Our starting design is an 89-residue minibinder, set against a 3D domain-containing protein from Clostridium beijerinckii.

The target sequence: MTKKKEAEEKEQEKSVTPEWKDFILTFYTSLDSENSSAGPVTCQNKPLTPGGVANNVIPLNTQIYLDGYGQVTVNDKGSDKYFGVDNRLDVFVQREPGEDDHDYFRRVNSYGVQRVRGYIVK

The starting binder: GEEFFDEDYPYSVAVRPDGVVVYAEDEEEAEDLKEQFEELREKNGGNLSFELNAKTVDELLDKLLDIMEELRRKGYKFLKRFRFFRRPQ

A model of the two together, with the target as the first chain:
């Protein structure tokens, strides 16, 4: 029992075992002031969508599980100064219906900098 | 000098051709803003000058958004993904 259970845990650990780590989350909007002259699009010129995050060193299309937030996908890039490390993610937050620019900016910035546990799914 | 921060304004940003001064209640918040405004100043070749003061975070955020929109309308270079990295209490 114990040896078999231990072997199964090691096998699972080798094949699909997550490596939990600390991520630092920030949050961004689709406002023009926060986006390049190309507009509110990802670095691949696709629409900003919920579930997308920005990071400059984790490969694009990597999926990450974030405790409290669920699974997100790296689909964008941000400032090299902040997102040139593998533990900072900028999380896109969609505008609410009828929300004006100042309310949107204030709401998303009110989330602040958050520290969460997560792991790269692949 | 440094002499001109106003203690009635816990949030102050001064961007001048030769540098940036930022005050915020949290030192990490101030450093993050300063670094971003330093990048903004450099992108514009030091050809950028403004000041803002705020008594609350909401006022700061409103003014930051307004300034960035003004820079965009006037054709200044602006930062992708500029934000105030607010630290929760």
């Amino acid at each position: 029992m114990t040896k078999k259970k231990e072997a199964e845990e090691k096998e699972q650990e080798k094949s699909v075992t997550p490596e939990w780590k600390d991520f630092i989350l920030t949050f961004y909007t689709s406002l023009d002031s926060e986006n390049s002259s190309a507009g509110p699009v990802t670095c691949q010129n696709k629409p900003l969508t919920p579930g997308g995050v920005a990071n400059n060193v984790i490969p694009l299309n990597t999926q990450i599980y974030l405790d409290g937030y669920g699974q997100v996908t790296v689909n964008d890039k941000g400032s090299d100064k902040y997102f040139g490390v593998d533990n900072r993610l900028d999380v896109f937050v969609q505008r609410e219906p009828g929300e004006d620019d100042h309310d949107y900016f204030r709401r998303v910035n009110s989330y602040g900098v958050q520290r969460v546990r997560g792991y790269i799914v692949k | 000098g440094e002499e001109f921060f106003d203690e009635d304004y816990p949030y102050s940003v001064a961007v001048r051709p030769d540098g940036v001064v930022v005050y915020a209640e949290d030192e990490e918040e101030a450093e993050d803003l300063k670094e971003q405004f330093e990048e903004l100043r450099e992108k514009n070749g030091g050809n950028l000058s403004f000041e803002l003061n705020a008594k609350t975070v909401d006022e700061l955020l409103d003014k930051l958004l307004d300034i960035m929109e003004e820079l965009r309308r006037k054709g200044y270079k602006f930062l992708k993904r500029f934000r105030f990295f607010r630290r929760p209490q």

The binder's first helix sits beside the target's Lys81 and Tyr82. Its second helix lies along the target helix that carries His102, Phe105 and Arg106. A loop near the binder's end stretches across the target from Glu34 and Asp76 to Val113.

None of these binders has been made or tested, so every structure and outcome here is a computed prediction. We compare each mutant with the best design so far, which we call the reference.

## Arg86Glu

We begin with Arg86Glu, in the binder's loop. The arginine rests against the target's Ser110 and makes a backbone hydrogen bond with Val113. By the model, this mutant is far less likely to bind. Glutamate touches Val113 but loses that bond, and binder Arg83 lets go of the target's Phe27, Tyr28 and Glu34. Reversing the charge seems to unsettle this stretch of loop.

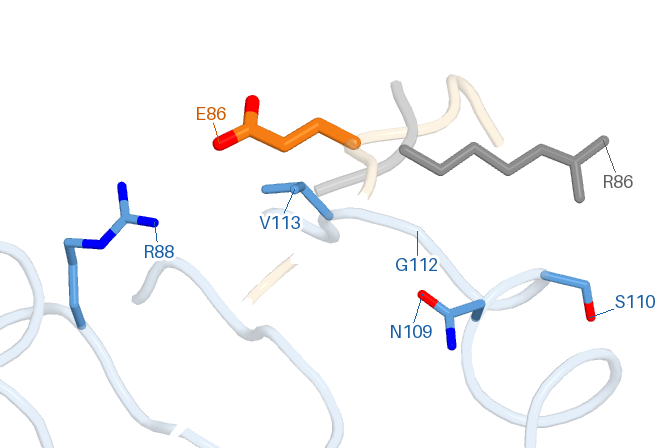
Arg86Glu near the target's Ser110 and Val113, with the old side chain in gray, the new one in orange and target residues in blue. In every panel, a dashed line is a polar contact in that particular model; the description keeps to bonds found in a majority of the models.

## Phe78Ile

Phe78Ile changes a loop residue that only grazes the target's Asp32, Ser33 and Asn35. The predicted chance of binding stays about the same, and we keep the reference. Isoleucine settles against Ser33, while binder Arg72 loses a hydrogen bond to the target's Asp32 backbone. Small gains and losses may cancel.

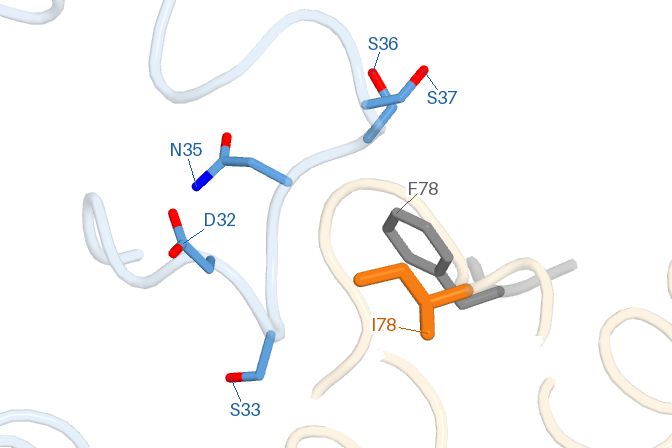
Phe78Ile beside the target's Asp32, Ser33 and Asn35.

## Asp62Gln

In the second helix, Asp62Gln replaces a residue that touches the target's His102 and forms a salt bridge with Arg106. Binding becomes much less likely in the model. Glutamine hardly reaches either partner and, being neutral, cannot form the bridge. The negative charge is probably what matters here.

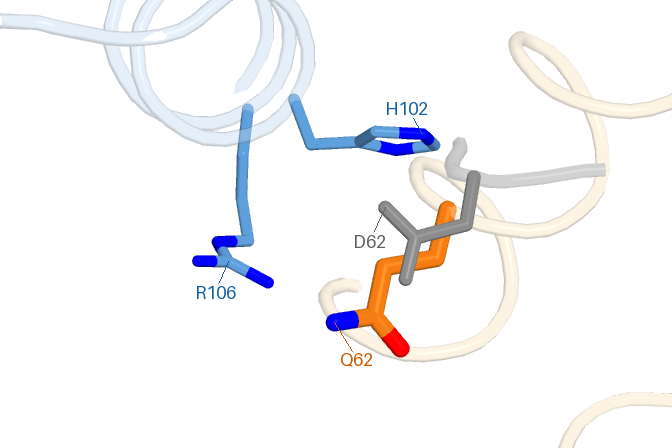
Asp62Gln with the target's His102 and Arg106.

## Phe85Gln

Back in the loop, Phe85Gln removes a ring lying against the target's Thr26, Tyr82 and Val113. The model finds this mutant more likely to bind, and it becomes the reference. Glutamine touches the target's Thr26 and Gly112, and hydrogen-bonds to Asn109 and the Phe27 backbone. Its amide appears to satisfy polar groups that a phenyl ring cannot, outweighing some contacts lost by binder Arg81 and Arg83.

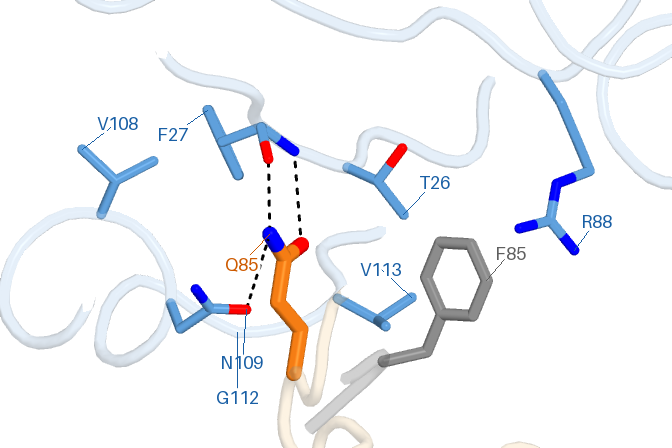
Phe85Gln among the target's Thr26, Phe27, Asn109, Gly112 and Val113.

## Phe84Leu

Next door is Phe84Leu, where the original residue hydrogen-bonds through its backbone to the target's Asn109. This one is less likely to bind, by the model. Leucine merely brushes Asn109, and binder Gln85 also loses its bond to that residue. The ring may help hold the loop in position.

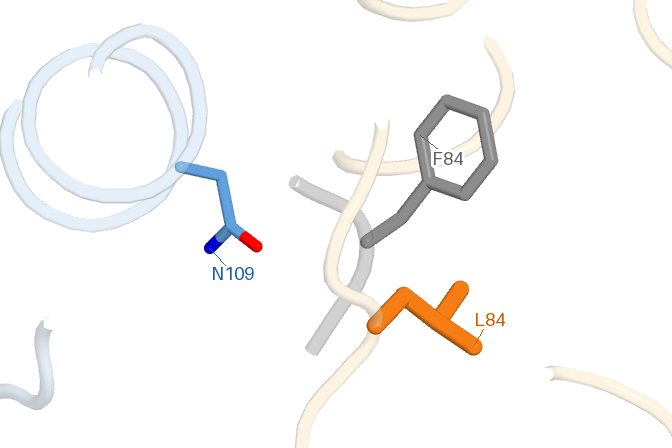
Phe84Leu next to the target's Asn109.

## Arg87Tyr

Arg87Tyr alters a loop residue that, in the reference, just skims the target's Val113. The predicted likelihood of binding rises, so we carry this substitution forward with Gln85. Tyrosine lies against Val113, and binder Asp32 gains a hydrogen bond to the target's Tyr82. An aromatic face plausibly covers the nonpolar valine better than a flexible, charged chain.

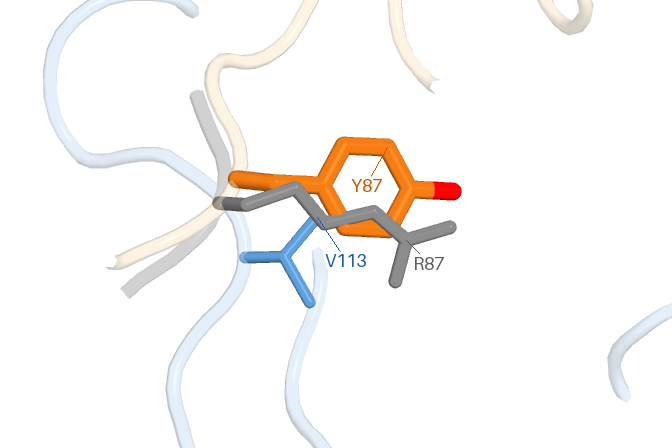
Arg87Tyr beside the target's Val113.

## Leu79Pro

With Leu79Pro we change a loop residue in only faint contact with the target's Ser33. The model rates the mutant less likely to bind. Proline has no lasting contact with the target, and binder Leu61 and Phe84 both lose their hold on the target's Asn109. Leucine may be shaping the loop, with effects felt further along the interface.

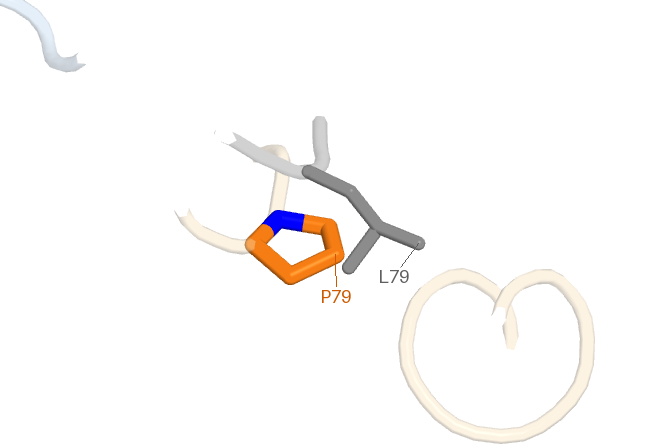
Leu79Pro, with no target residue near enough to draw.

## Leu64Tyr

Leu64Tyr is in the second helix, where the leucine scarcely meets the target's Phe105. The modelled chance of binding falls sharply. Yet tyrosine does nestle against Phe105, and the contacts do not readily explain the drop. Perhaps the larger, more polar side chain disturbs the binder's own packing.

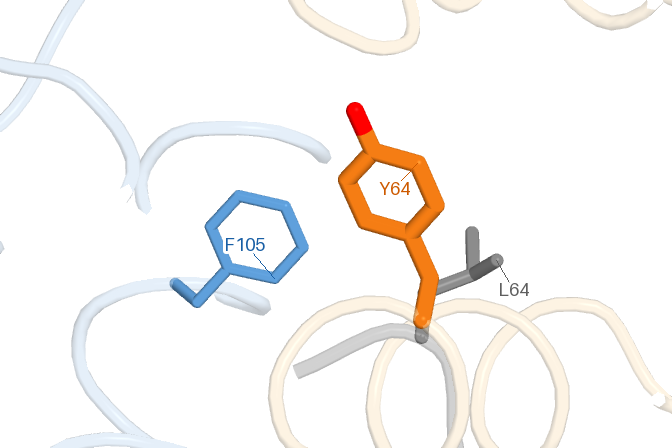
Leu64Tyr facing the target's Phe105.

## Met68Leu

One turn along, Met68Leu swaps a residue that lightly touches the target's Ser33. Binding is less likely, according to the model. Leucine touches Ser33 just as lightly, and the contacts offer no clear reason for the decline.

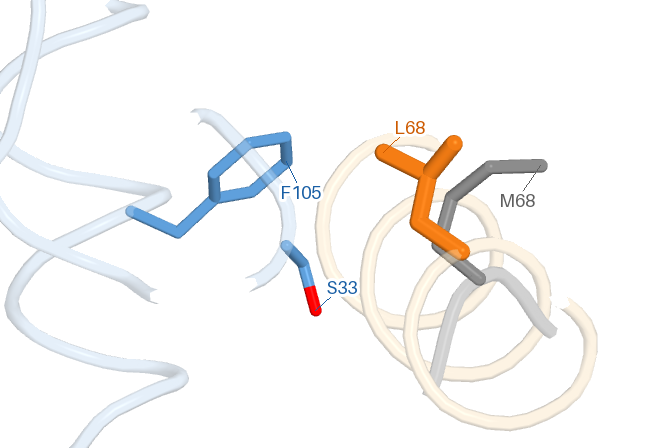
Met68Leu near the target's Ser33 and Phe105.

## Asp32Asn

Now consider Asp32Asn in the binder's first helix, where aspartate hydrogen-bonds to the target's Tyr82. The prediction is a mutant less likely to bind. Asparagine keeps the bond, though distant binder Pro88 slips off the target's Val113. A charged carboxylate may be a better partner for the tyrosine hydroxyl than a neutral amide.

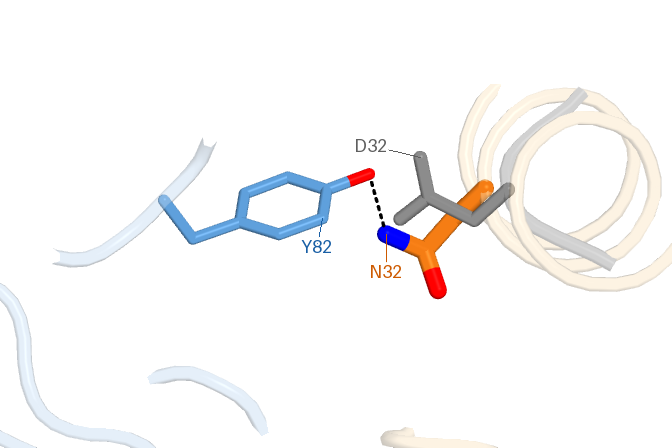
Asp32Asn with the target's Tyr82.

## Leu65Asn

Leu65Asn changes a second-helix residue that nestles against the target's Asp101, His102 and Phe105. By the model, binding is far less likely. The mutant cannot be placed on the target with confidence, so we cannot trust any new contacts. Most likely, a small polar amide is a poor replacement for leucine against the Phe105 ring.

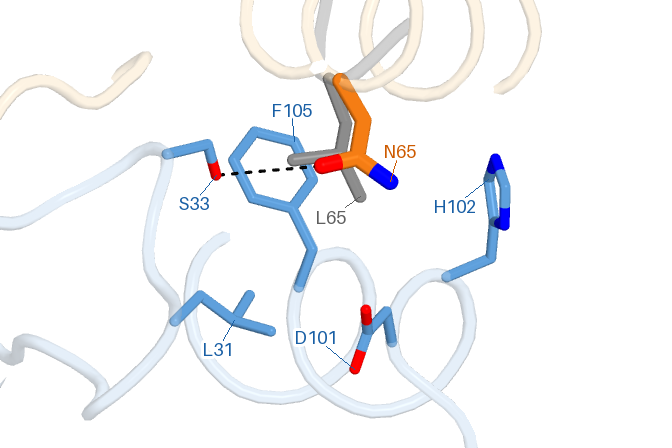
Leu65Asn with the target's Leu31, Asp101, His102 and Phe105.

## Phe84Arg

Phe84Arg returns us to the loop residue whose backbone bonds to the target's Asn109. The model judges this mutant much less likely to bind. Arginine only grazes Asn109, and binder Gln85 loses its bond to the target's Phe27 backbone. Both replacements at position 84 thus cost a neighboring bond as well as their own, suggesting that phenylalanine steadies the loop.

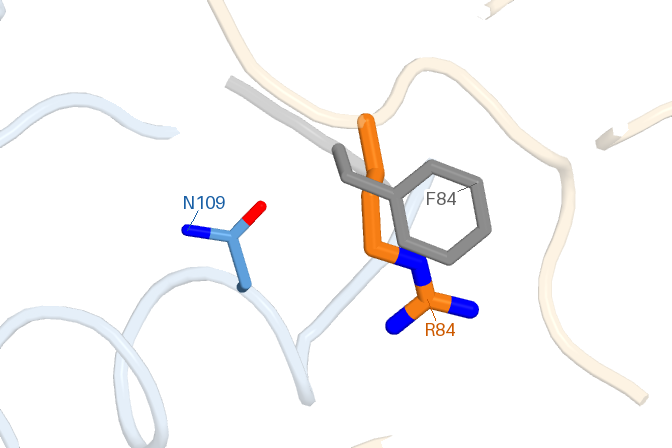
Phe84Arg beside the target's Asn109.

## Leu61Asn

In Leu61Asn, the outgoing second-helix residue leans on the target's Phe105, Arg106 and Asn109. Here the predicted likelihood of binding drops steeply. Asparagine makes no stable contact, and the binder shifts, with its Asp66 now pairing with the target's Arg106. As at position 65, leucine appears to seat the helix through nonpolar packing.

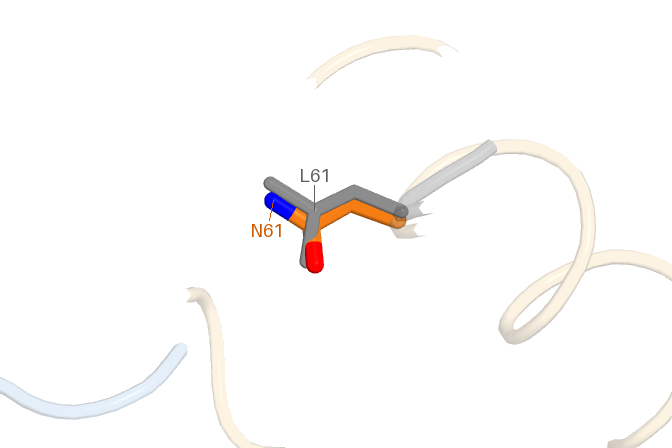
Leu61Asn, with the old binder overlaid on the new pose and no target residue near enough to draw.

## Gln85Ser

Gln85Ser shortens the loop residue that bonds to the target's Phe27 backbone and touches Asn109 and Gly112. The resulting mutant is less likely to bind in the model. Serine retains only the Gly112 contact. Taken with the original phenylalanine, this suggests that the site wants both hydrogen bonding and reach.

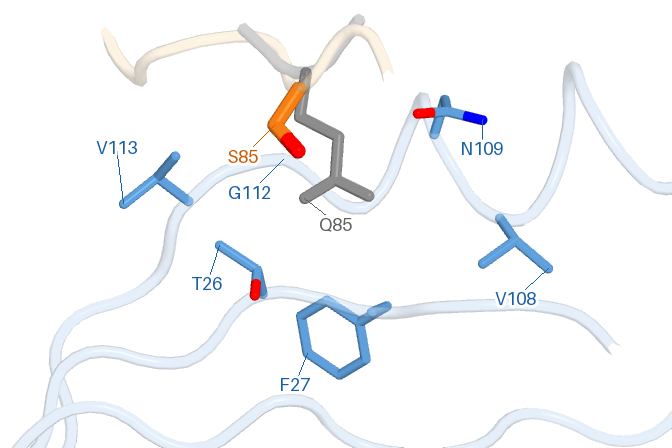
Gln85Ser among the target's Phe27, Asn109 and Gly112.

## Leu79Ala

Leu79Ala revisits the loop leucine that skims the target's Ser33. The model gives it a lower chance of binding. Like proline, alanine keeps no regular target contact, and binder Leu61 again parts from the target's Asn109. Losing leucine's bulk could explain both results better than proline's rigidity alone.

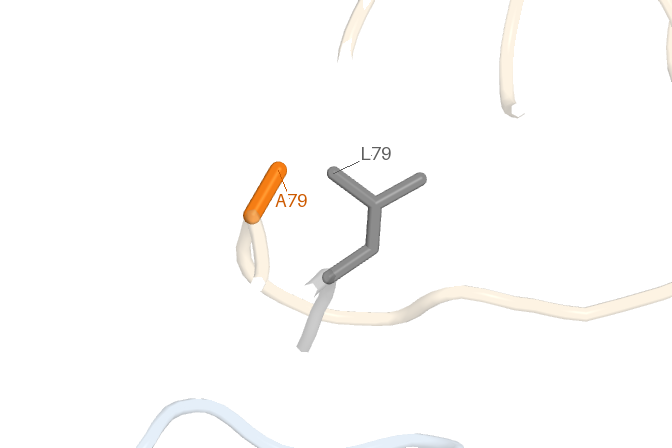
Leu79Ala, with the old binder overlaid on the new pose and no target residue close enough to show.

## Arg81Thr

Arg81Thr replaces a loop residue that touches the target's Tyr28, forms a salt bridge with Asp76, and hydrogen-bonds to the backbones of Glu34 and Lys77. Binding comes out less likely, by the model. Threonine instead rests against the target's Ser79 and Phe83, while binder Lys80 takes up a bridge to Asp76. A short, neutral residue apparently cannot replace arginine's network.

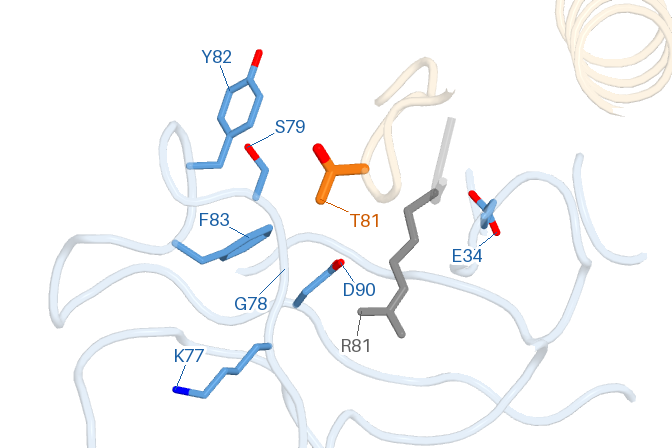
Arg81Thr with the target's Glu34, Lys77, Ser79 and Phe83.

## Glu35Asp

In the first helix, Glu35Asp shortens a residue that forms a salt bridge with the target's Lys81. This mutant is more likely to bind, by the model, and becomes the reference. Aspartate keeps the bridge, sits snugly against Lys81 and adds a hydrogen bond to the target's Tyr82. The shorter chain seems to place its charge within reach of both.

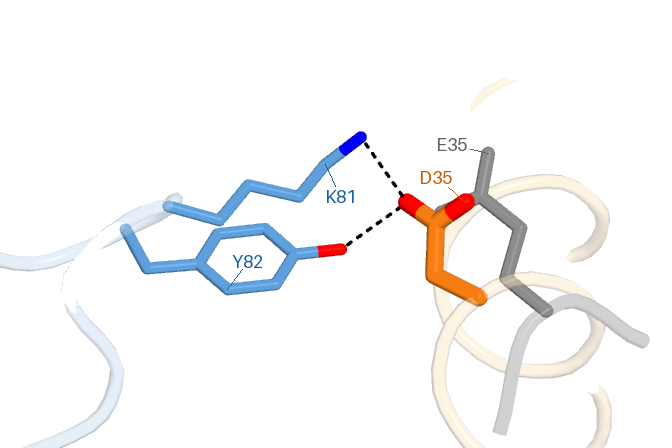
Glu35Asp with the target's Lys81 and Tyr82.

## Lys80Arg

Lys80Arg keeps the positive charge on a loop residue that lies against the target's Glu34. The model makes binding less likely. Arginine forms a salt bridge with the target's Asp76 and bonds to the Val41 backbone, while binder Arg81 trades its bond to the target's Lys77 for others. The adjacent arginines may compete, but the contacts do not settle it.

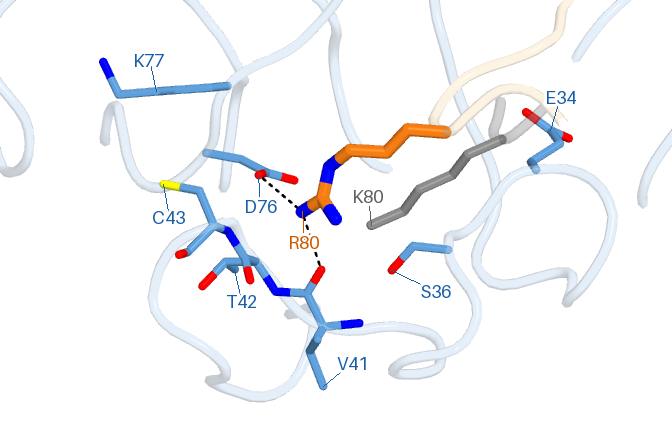
Lys80Arg among the target's Glu34, Val41, Asp76 and Lys77.

## The design and its target

The best design carries Phe85Gln, Arg87Tyr and Glu35Asp. By the model, it is far more likely to bind than our starting point, and its interface is predicted with confidence.

Its sequence: GEEFFDEDYPYSVAVRPDGVVVYAEDEEEAEDLKDQFEELREKNGGNLSFELNAKTVDELLDKLLDIMEELRRKGYKFLKRFRFQRYPQ

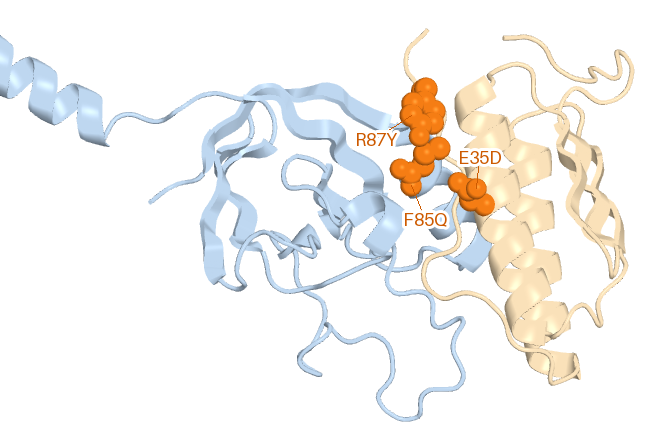
The whole final complex, with the target in pale blue, the binder in pale orange and the side chains that differ from the start as orange spheres.

So what does this target want? Along the binder's second helix, the predictions favor nonpolar leucines at 61 and 65 against the target's Phe105, with aspartate at 62 facing Arg106. In the first helix, they favor aspartates at 32 and 35, toward the target's Tyr82 and Lys81.

In the binder's loop, they favor arginine at 81 for the target's Asp76, and a long polar glutamine at 85 for its Phe27 backbone and Asn109. Aromatic tyrosine at 87 suits the target's Val113. Phenylalanine at 84 and arginine at 86 seem to support the loop's backbone bonds.

The predictions argue against small polar residues on the Phe105 patch, neutralizing binder Asp32 or Asp62, and reversing the charge at 86. They also favor keeping the binder's Leu64, Met68, Leu79 and Lys80, although position 78 tolerates isoleucine. A residue that hardly touches this target can still matter, and a new contact does not by itself improve the predicted chance of binding.